# Minibinder designs against a putative gamma-glutamylcyclotransferase from Panicoideae

Target sequence: MNRKPLWLVLFTGHCRFSLRGRVYPAILPVPGHAVNGKVFKGLTDRELHVFDLFEDEEYVKKTVEVSLADTSEKSLVYAYIWANEGDPDLYGEWDYEEWRKVHLKEYLEMTREFMEELGQF

Starting binder: NEEEEEEEFLEALEEDEKEEDSNGSSNGPPREIIFKDGFYSDEDDELLNLLLNMLDVLFSKLEKAIKENPKNAKKLVRKIKKFRRMLKDMKFAQ

In silico complex, binder last:
């Protein structure tokens, strides 16, 4: 049972950084840079509140502009931007492929376990 | 106060339900979020679908709990927070 297709986009003026002590990245504005990303669309305000609860205070939800990969059309989306721009934990550049090698399996297992808990709730 | 935070979150969801019924029938642009983790490879669509299915189930359970039993709604919010904490702690478990 799949949801709607996701947008593949180019998110200009931003970079993903690594964070010491965390297995997830921080997005921040960086002029002249861009990142590829996927956009989950069709969210209700209630679903957005669930994302806000999940991302917590480490991030600030901001409206940003992206370019759709297939049409180059511009669109406004929300992005969770790292709240502490001068955070000493920020470093380097996020390496998604390395994250996949090291953490994806455990991430999937934890997500499936949570789904089982929800099913019994 | 954690209980107060949970009640405020649930009140926000209920307020949006009323607003959503009004706006959802007439207008409003779709809401979209770019995933912070990237997930930009085509081979990751199954992962993204799992996460989206999780959201659908979670929202359905929250809606039912809010209508039928506020204690269950609070318990579910606590489960979401626990899941978030477990994901934040992954690196330290290895």
């Amino acid at each position: 049972m799949n949801r709607k297709p996701l947008w593949l986009v180019l998110f200009t003026g931003h970079c993903r950084f690594s964070l010491r002590g965390r297995v997830y990245p921080a997005i921040l504005p960086v002029p002249g840079h861009a990142v590829n990303g996927k956009v989950f669309k069709g969210l209700t305000d209630r679903e957005l509140h669930v994302f806000d609860l999940f991302e917590d205070e480490e991030y600030v939800k901001k409206t940003v502009e992206v370019s759709l990969a297939d049409t180059s059309e511009k669109s406004l989306v929300y992005a969770y931007i790292w709240a502490n721009e001068g955070d000493p934990d920020l470093y380097g550049e996020w390496d998604y492929e390395e994250w996949r090698k090291v953490h994806l399996k455990e991430y999937l297992e934890m997500t499936r376990e949570f789904m089982e808990e929800l099913g019994q709730f | 106060n954690e209980e107060e935070e949970e009640e405020e979150f649930l009140e926000a969801l209920e307020e949006d339900e009323k607003e959503e019924d009004s706006n959802g029938s007439s207008n409003g642009p779709p809401r979209e979020i770019i995933f912070k983790d990237g997930f930009y490879s085509d081979e990751d669509d199954e992962l993204l679908n799992l996460l989206l299915n999780m959201l659908d189930v979670l929202f359905s359970k929250l809606e039912k709990a809010i209508k039928e039993n506020p204690k269950n709604a609070k318990k579910l919010v606590r489960k979401i927070k626990k899941f978030r904490r477990m994901l934040k702690d992954m690196k330290f478990a290895q």

All structures and binding changes below were predicted computationally, not measured in the lab.

## Design 1

Binder replacement // Gly38→Ser // probably a neutral change. In this loop, glycine had only grazed the target. Serine rested against target Trp94 and Tyr96, but neighboring binder Phe39 lost target Trp99, perhaps an even trade. The starting binder remained the template.

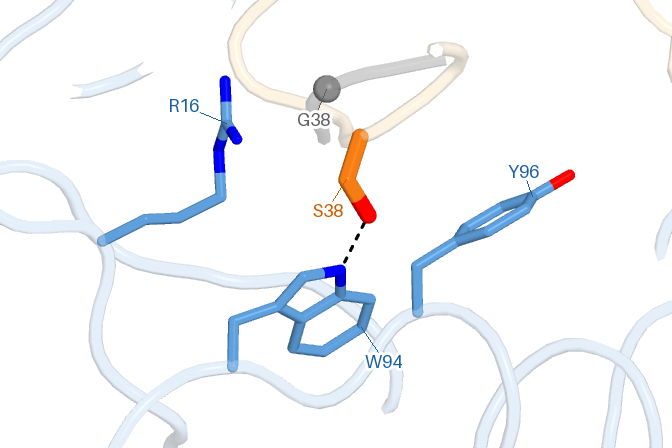
Gly38→Ser, with the old side chain gray, the new one orange, and target Arg16, Trp94 and Tyr96 blue. Dashes in these pictures mark polar contacts in a single prediction; the text counts only contacts that most of the models share.

## Design 2

Phe35→Trp + Phe83→Leu yielded a binder predicted to grip the target less firmly than the template. Loop residue 35 kept its backbone hydrogen bonds but stopped packing against target Lys38. In helix 3, the smaller leucine still reached target Phe54 and Phe114 but not Met110 or Thr111, plausibly underfilling that patch. Both were discarded.

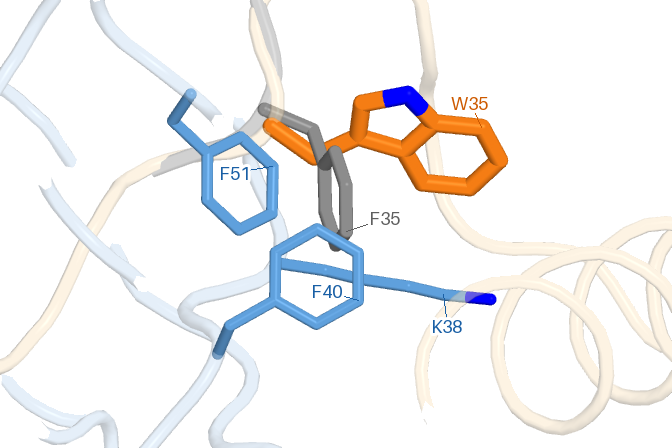
Phe35→Trp beside target Lys38, Phe40 and Phe51.

## Design 3

As a variant of the template, Phe35→Leu + Glu43→Asp was predicted to bind equally well. Leucine reproduced phenylalanine's contacts with target Lys38 and Phe40, suggesting that a ring was unnecessary. The shorter aspartate in helix 2 lost the salt bridge to target Arg100 at no evident cost. The template stayed.

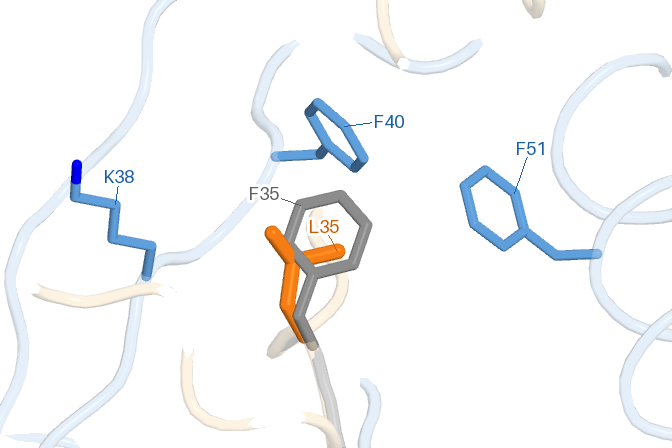
Phe35→Leu beside target Lys38, Phe40 and Phe51.

## Design 4

Following Phe59→Val, the modelled binder bound more strongly. Phenylalanine had made no lasting target contact from helix 2, whereas valine packed against target Arg46 and Glu47. Binder Leu48 also reached target Phe40, so the smaller side chain may have let the helix seat better. This became the template.

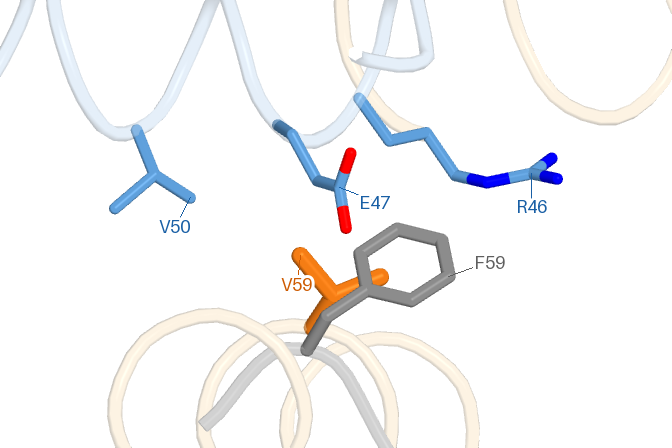
Phe59→Val near target Arg46, Glu47 and Val50.

## Design 5

The verdict on Glu20→Gln + Leu47→Ile + Leu48→His + Lys88→Arg was unchanged predicted binding. Gln20 gave up a salt bridge to target Arg46, and Ile47 kept only target Leu104 from a broad hydrophobic patch. His48 preserved leucine's contacts, while Arg88 added a hydrogen bond to the backbone of target Glu55. Gains and losses may have cancelled, and none was kept.

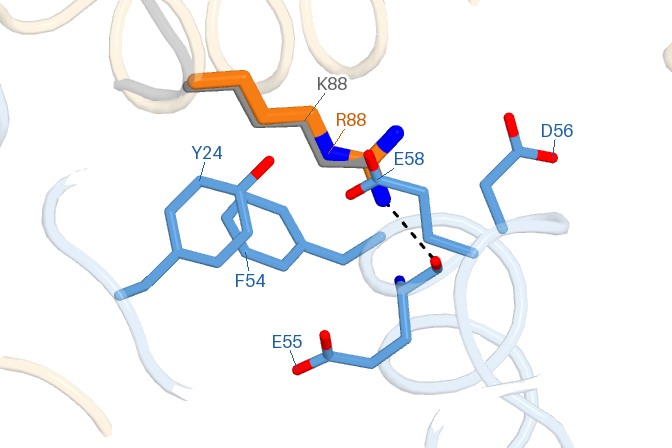
Lys88→Arg among target Tyr24, Phe54, Glu55, Asp56 and Glu58.

## Design 6

Variant Leu47→Tyr + Leu48→Val -> predicted affinity parity. In helix 2, Tyr47 retained target Leu104, Tyr107 and Leu108 but lost Trp99. Val48 retained target Leu6 and Phe40 but lost Lys38. Both sites seemed tolerant as long as some packing survived. The template was unchanged.

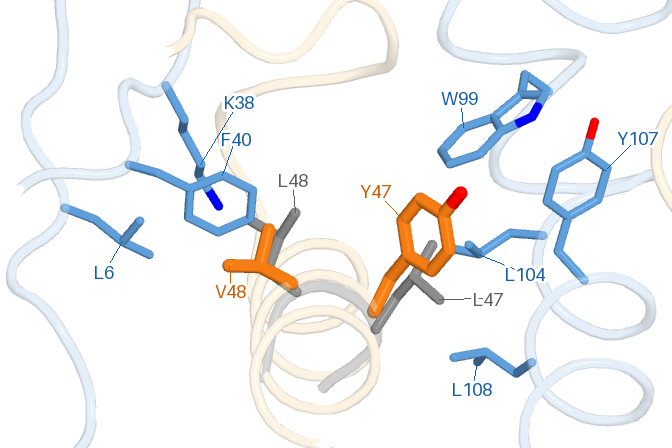
Leu47→Tyr + Leu48→Val with target Leu6, Lys38, Phe40, Trp99, Leu104, Tyr107 and Leu108.

## Design 7

Replacements // Glu17→Met + Leu87→Trp // probably a better binder. In helix 1, methionine lay against target Arg46, as glutamate had. In helix 3, tryptophan kept target Phe54, Tyr107 and Met110 and gained a backbone hydrogen bond to Tyr107. Its broad ring may suit this aromatic patch, though neither replacement was tested alone. Both entered the template.

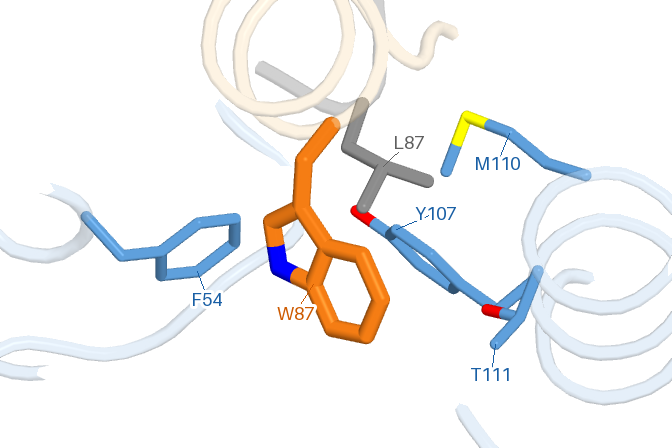
Leu87→Trp against target Phe54, Tyr107, Met110 and Thr111.

## Design 8

Tyr40→Arg + Lys79→Glu + Ile80→Val + Phe83→Lys gave a binder expected to hold the target less firmly than the template. Lys83 formed a salt bridge to target Glu117 but abandoned Phe54, Met110 and Thr111. Arg40 approached target Arg16 and Glu79 approached target Glu117, both like-charge pairings, while Val80 kept target Leu53. Lost packing and repulsion were plausible causes, and the set was dropped.

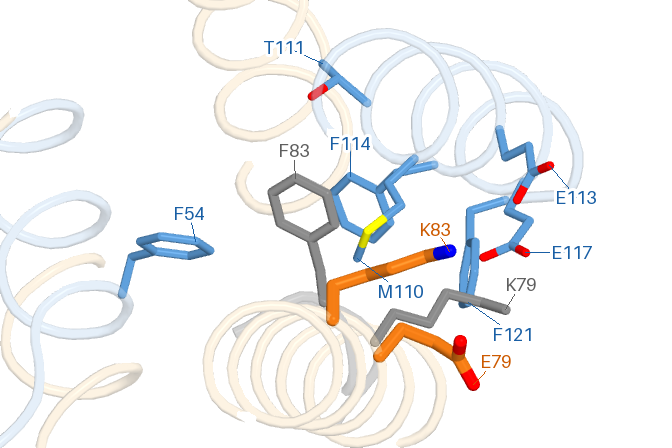
Phe83→Lys + Lys79→Glu with target Phe54, Met110, Thr111, Glu113, Phe114, Glu117 and Phe121.

## Design 9

Relative to the template, Ile34→Leu + Asp37→Gln + Gly38→Ser + Met54→Leu was a stronger predicted binder. The longer, neutral Gln37 extended the loop's reach from target Pro25 to Tyr24, Trp94 and Trp99. Ser38, neutral alone earlier, now hydrogen-bonded to target Arg16 and Lys38. Leu34 in the strand and Leu54 in helix 2 largely preserved existing packing, so the gain may have come from the loop. All four were carried forward.

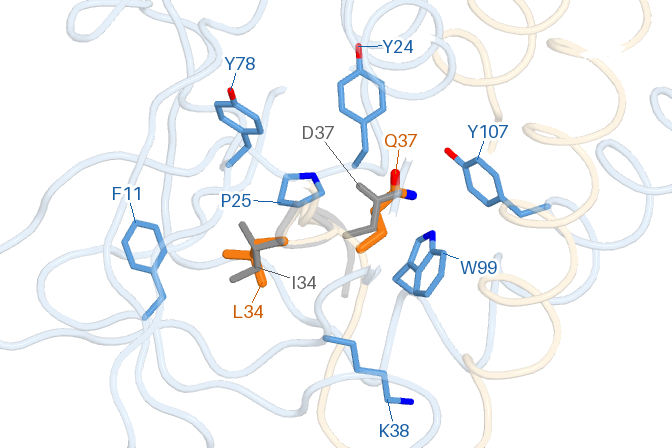
Ile34→Leu + Asp37→Gln with target Phe11, Tyr24, Pro25, Lys38, Tyr78, Trp99 and Tyr107.

## Design 10

After Leu13→Arg + Asp44→Trp, predicted binding was far weaker. In helix 2, aspartate had formed a salt bridge to target Lys38 and a hydrogen bond to Tyr96. Tryptophan made neither, merely packing against target Tyr96 and Trp99. Arg13 also put positive charge beside target Arg46. Either could have hurt, and both were rejected.

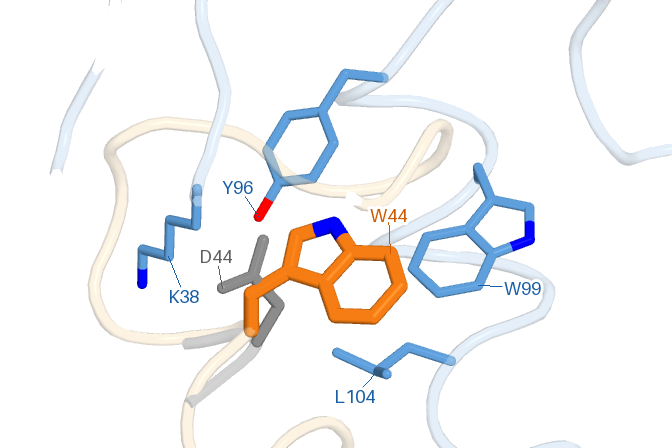
Asp44→Trp near target Lys38, Tyr96, Trp99 and Leu104.

## Design 11

The predicted verdict on Leu48→Phe + Leu52→Ile was unchanged binding. Both helix 2 residues stayed on target Phe40, with Phe48 adding target Val39 and Ile52 adding target Pro5. Extra hydrophobic contact here brought no apparent benefit, and the template stood.

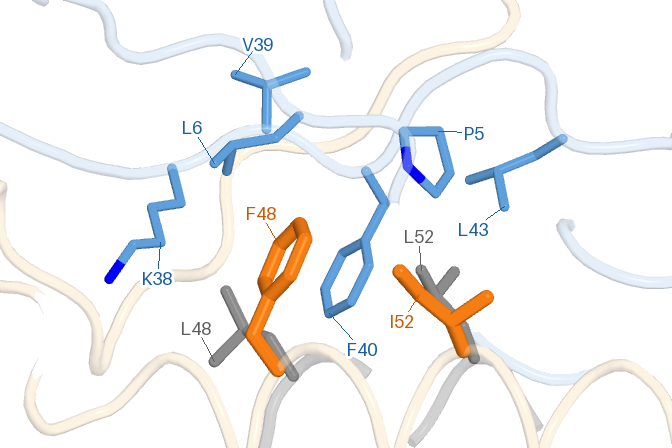
Leu48→Phe + Leu52→Ile with target Pro5, Leu6, Lys38, Val39, Phe40 and Leu43.

## Design 12

Variant Leu34→Lys + Lys36→Glu + Phe39→Leu + Leu76→Gln -> large predicted affinity loss. Lys34 left the hydrophobic site around target Phe11, Val39 and Ala79 and lost its backbone pairing with Tyr78. It took over the salt bridge to target Glu55, which residue 36 lost on charge reversal. Leu39 made no lasting contact, and Gln76 left target Phe121. Binder Arg31 also lost its backbone pairing, suggesting a dislodged strand. Nothing was retained.

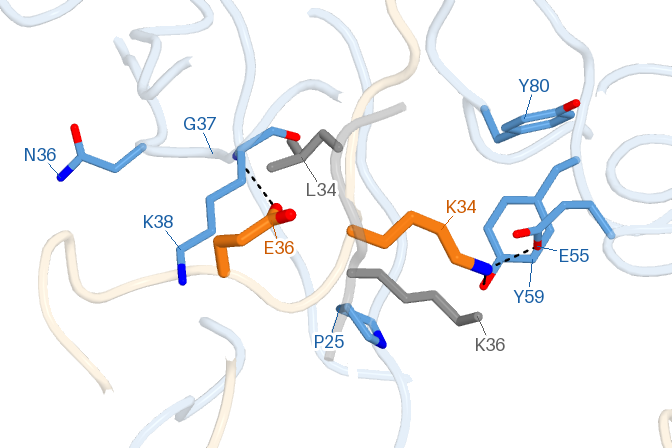
Leu34→Lys + Lys36→Glu, with the old binder overlaid on the new pose, near target Pro25, Asn36, Gly37, Lys38, Glu55, Tyr59 and Tyr80.

## Design 13

Replacements // Lys36→Arg + Phe39→Asp // probably a neutral change. Still positive, Arg36 preserved the salt bridge to target Glu55 and added a hydrogen bond to Tyr59. Asp39 paired with target Arg16 and gained a backbone hydrogen bond to Lys38. The contacts did not explain the lack of improvement. The template stayed.

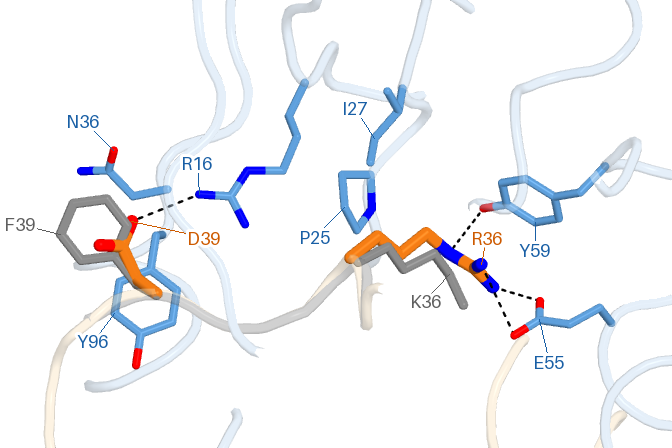
Lys36→Arg + Phe39→Asp with target Arg16, Pro25, Ile27, Asn36, Glu55, Tyr59 and Tyr96.

## Design 14

Phe9→Asn + Asp44→Phe + Phe83→Trp + Met90→Asp produced a binder with a far weaker predicted grip than the template's. Polar Asn9 lost target His49 and Val50, and charged Asp90 left target Val23, Glu106, Tyr107 and Met110. Phe44 forfeited aspartate's polar bonds, and Trp83 lost target Met110. Several anchors seemed to weaken at once, so no single cause stood out. All were discarded.

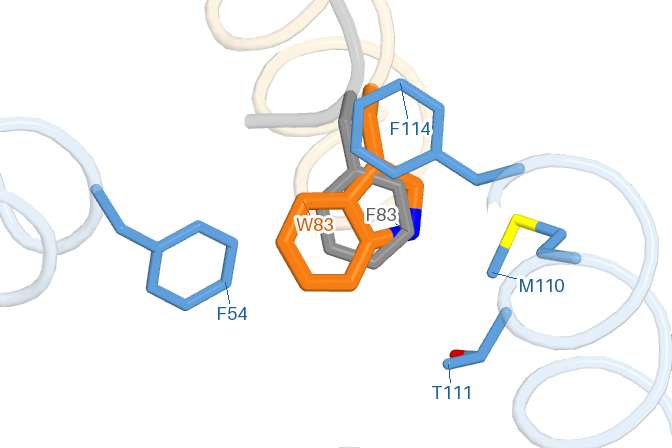
Phe83→Trp against target Phe54, Met110, Thr111 and Phe114.

## Design 15

As a variant of the template, Asp16→Lys + Phe39→Gly was expected to bind more strongly. Lys16 packed against target His49, giving up hydrogen bonds but removing a negative charge near target Asp45. Gly39 traded packing on target Asn36 and Tyr96 for a backbone hydrogen bond to Lys38. Asp39 had made that bond without a gain, so relieved repulsion or a more flexible loop seemed likelier explanations. This became the template.

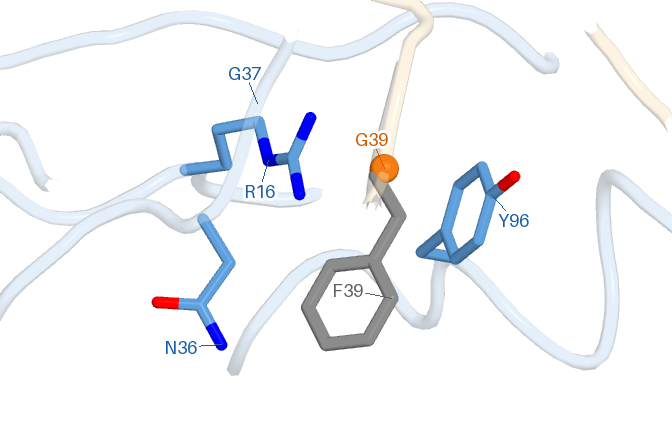
Phe39→Gly near target Arg16, Asn36, Gly37 and Tyr96.

## Design 16

Following Ala12→Pro + Leu13→Ile + Ser41→Asp + Asn72→Leu, the modelled binder bound more weakly. Pro12 touched target His49 but may have distorted helix 1, where Ile13 lost target Arg46 and Lys16 lost His49. Loop Asp41 gained a salt bridge to target Arg100 but sat near the like-charged Glu97. Leu72 simply kept target Phe121. The set was dropped.

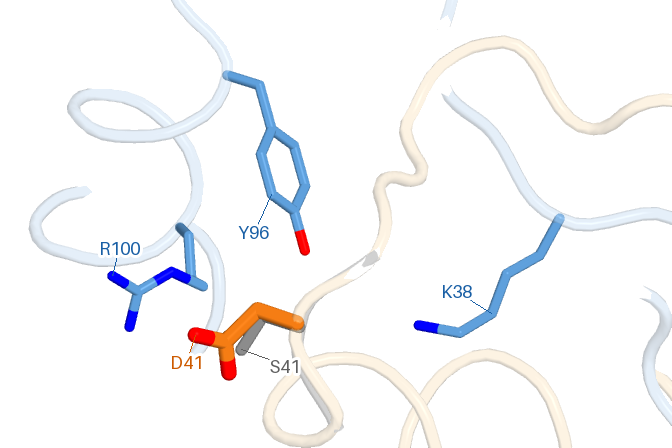
Ser41→Asp near target Lys38, Tyr96 and Arg100.

## Design 17

The verdict on Arg31→Ser + Asp44→Tyr + Lys81→Met + Lys88→Arg was sharply reduced predicted binding. Just before the strand, Ser31 lost the salt bridge to target Asp45 and backbone pairing with Gly42 and Leu43. Tyr44 lost the bonds to target Lys38 and Tyr96. These losses probably mattered more than Met81 settling against target Leu53, or Arg88, which had appeared in a neutral design. None was kept.

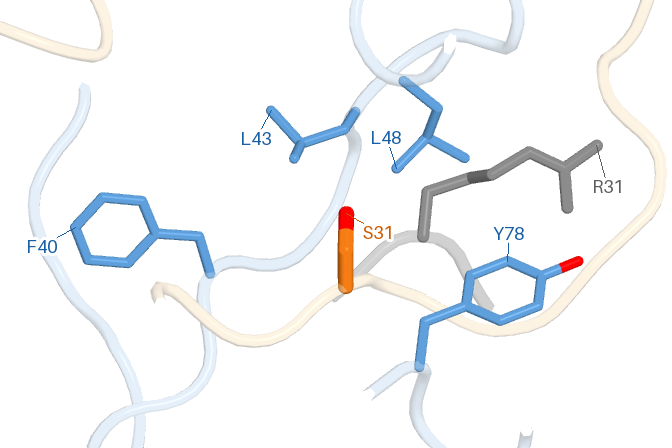
Arg31→Ser, with the old binder overlaid on the new pose, near target Phe40, Leu43, Leu48 and Tyr78.

## The best design and what the target wants

Design 15 was best overall, combining the replacements from designs 4, 7, 9 and 15. Its interface was modelled confidently, and its predicted binding was far better than the starting binder's.

Final binder: NEEEEEEEFLEALEEKMKEEDSNGSSNGPPREILFKQSGYSDEDDELLNLLLNLLDVLVSKLEKAIKENPKNAKKLVRKIKKFRRMWKDMKFAQ

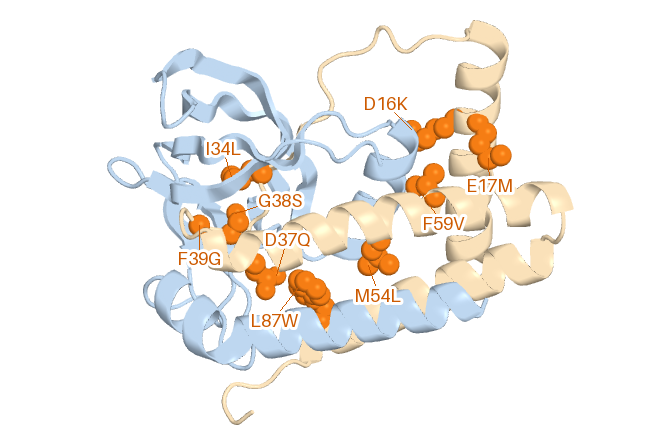
The final complex, with the target pale blue, the binder pale orange, and side chains differing from the start as orange spheres.

The predictions favored a binder whose residues 31–35 paired backbone to backbone with the target, with hydrophobic side chains at 33–35. Charges worth preserving were binder Arg31 near target Asp45, lysine or arginine at 36 near target Glu55, and Asp44 near target Lys38 and Tyr96. The best loop carried Gln37, Ser38 and Gly39.

On the binder's helices, the predictions favored compact Val59, the only improvement traced to one replacement. They also favored hydrophobic cover: Phe9 over target His49, Val50 and Leu53, and Phe83, Trp87 and nearby Met90 across target Phe54, Tyr107, Met110 and Phe114. Binder positions 47 and 48 tolerated varied side chains.

The changes to avoid, all inferred from combined replacements, were aromatics at binder position 44, any tested substitute for Phe83, proline within helix 1, new like-charge neighbors, and polar or charged residues at hydrophobic anchors 9, 34 and 90.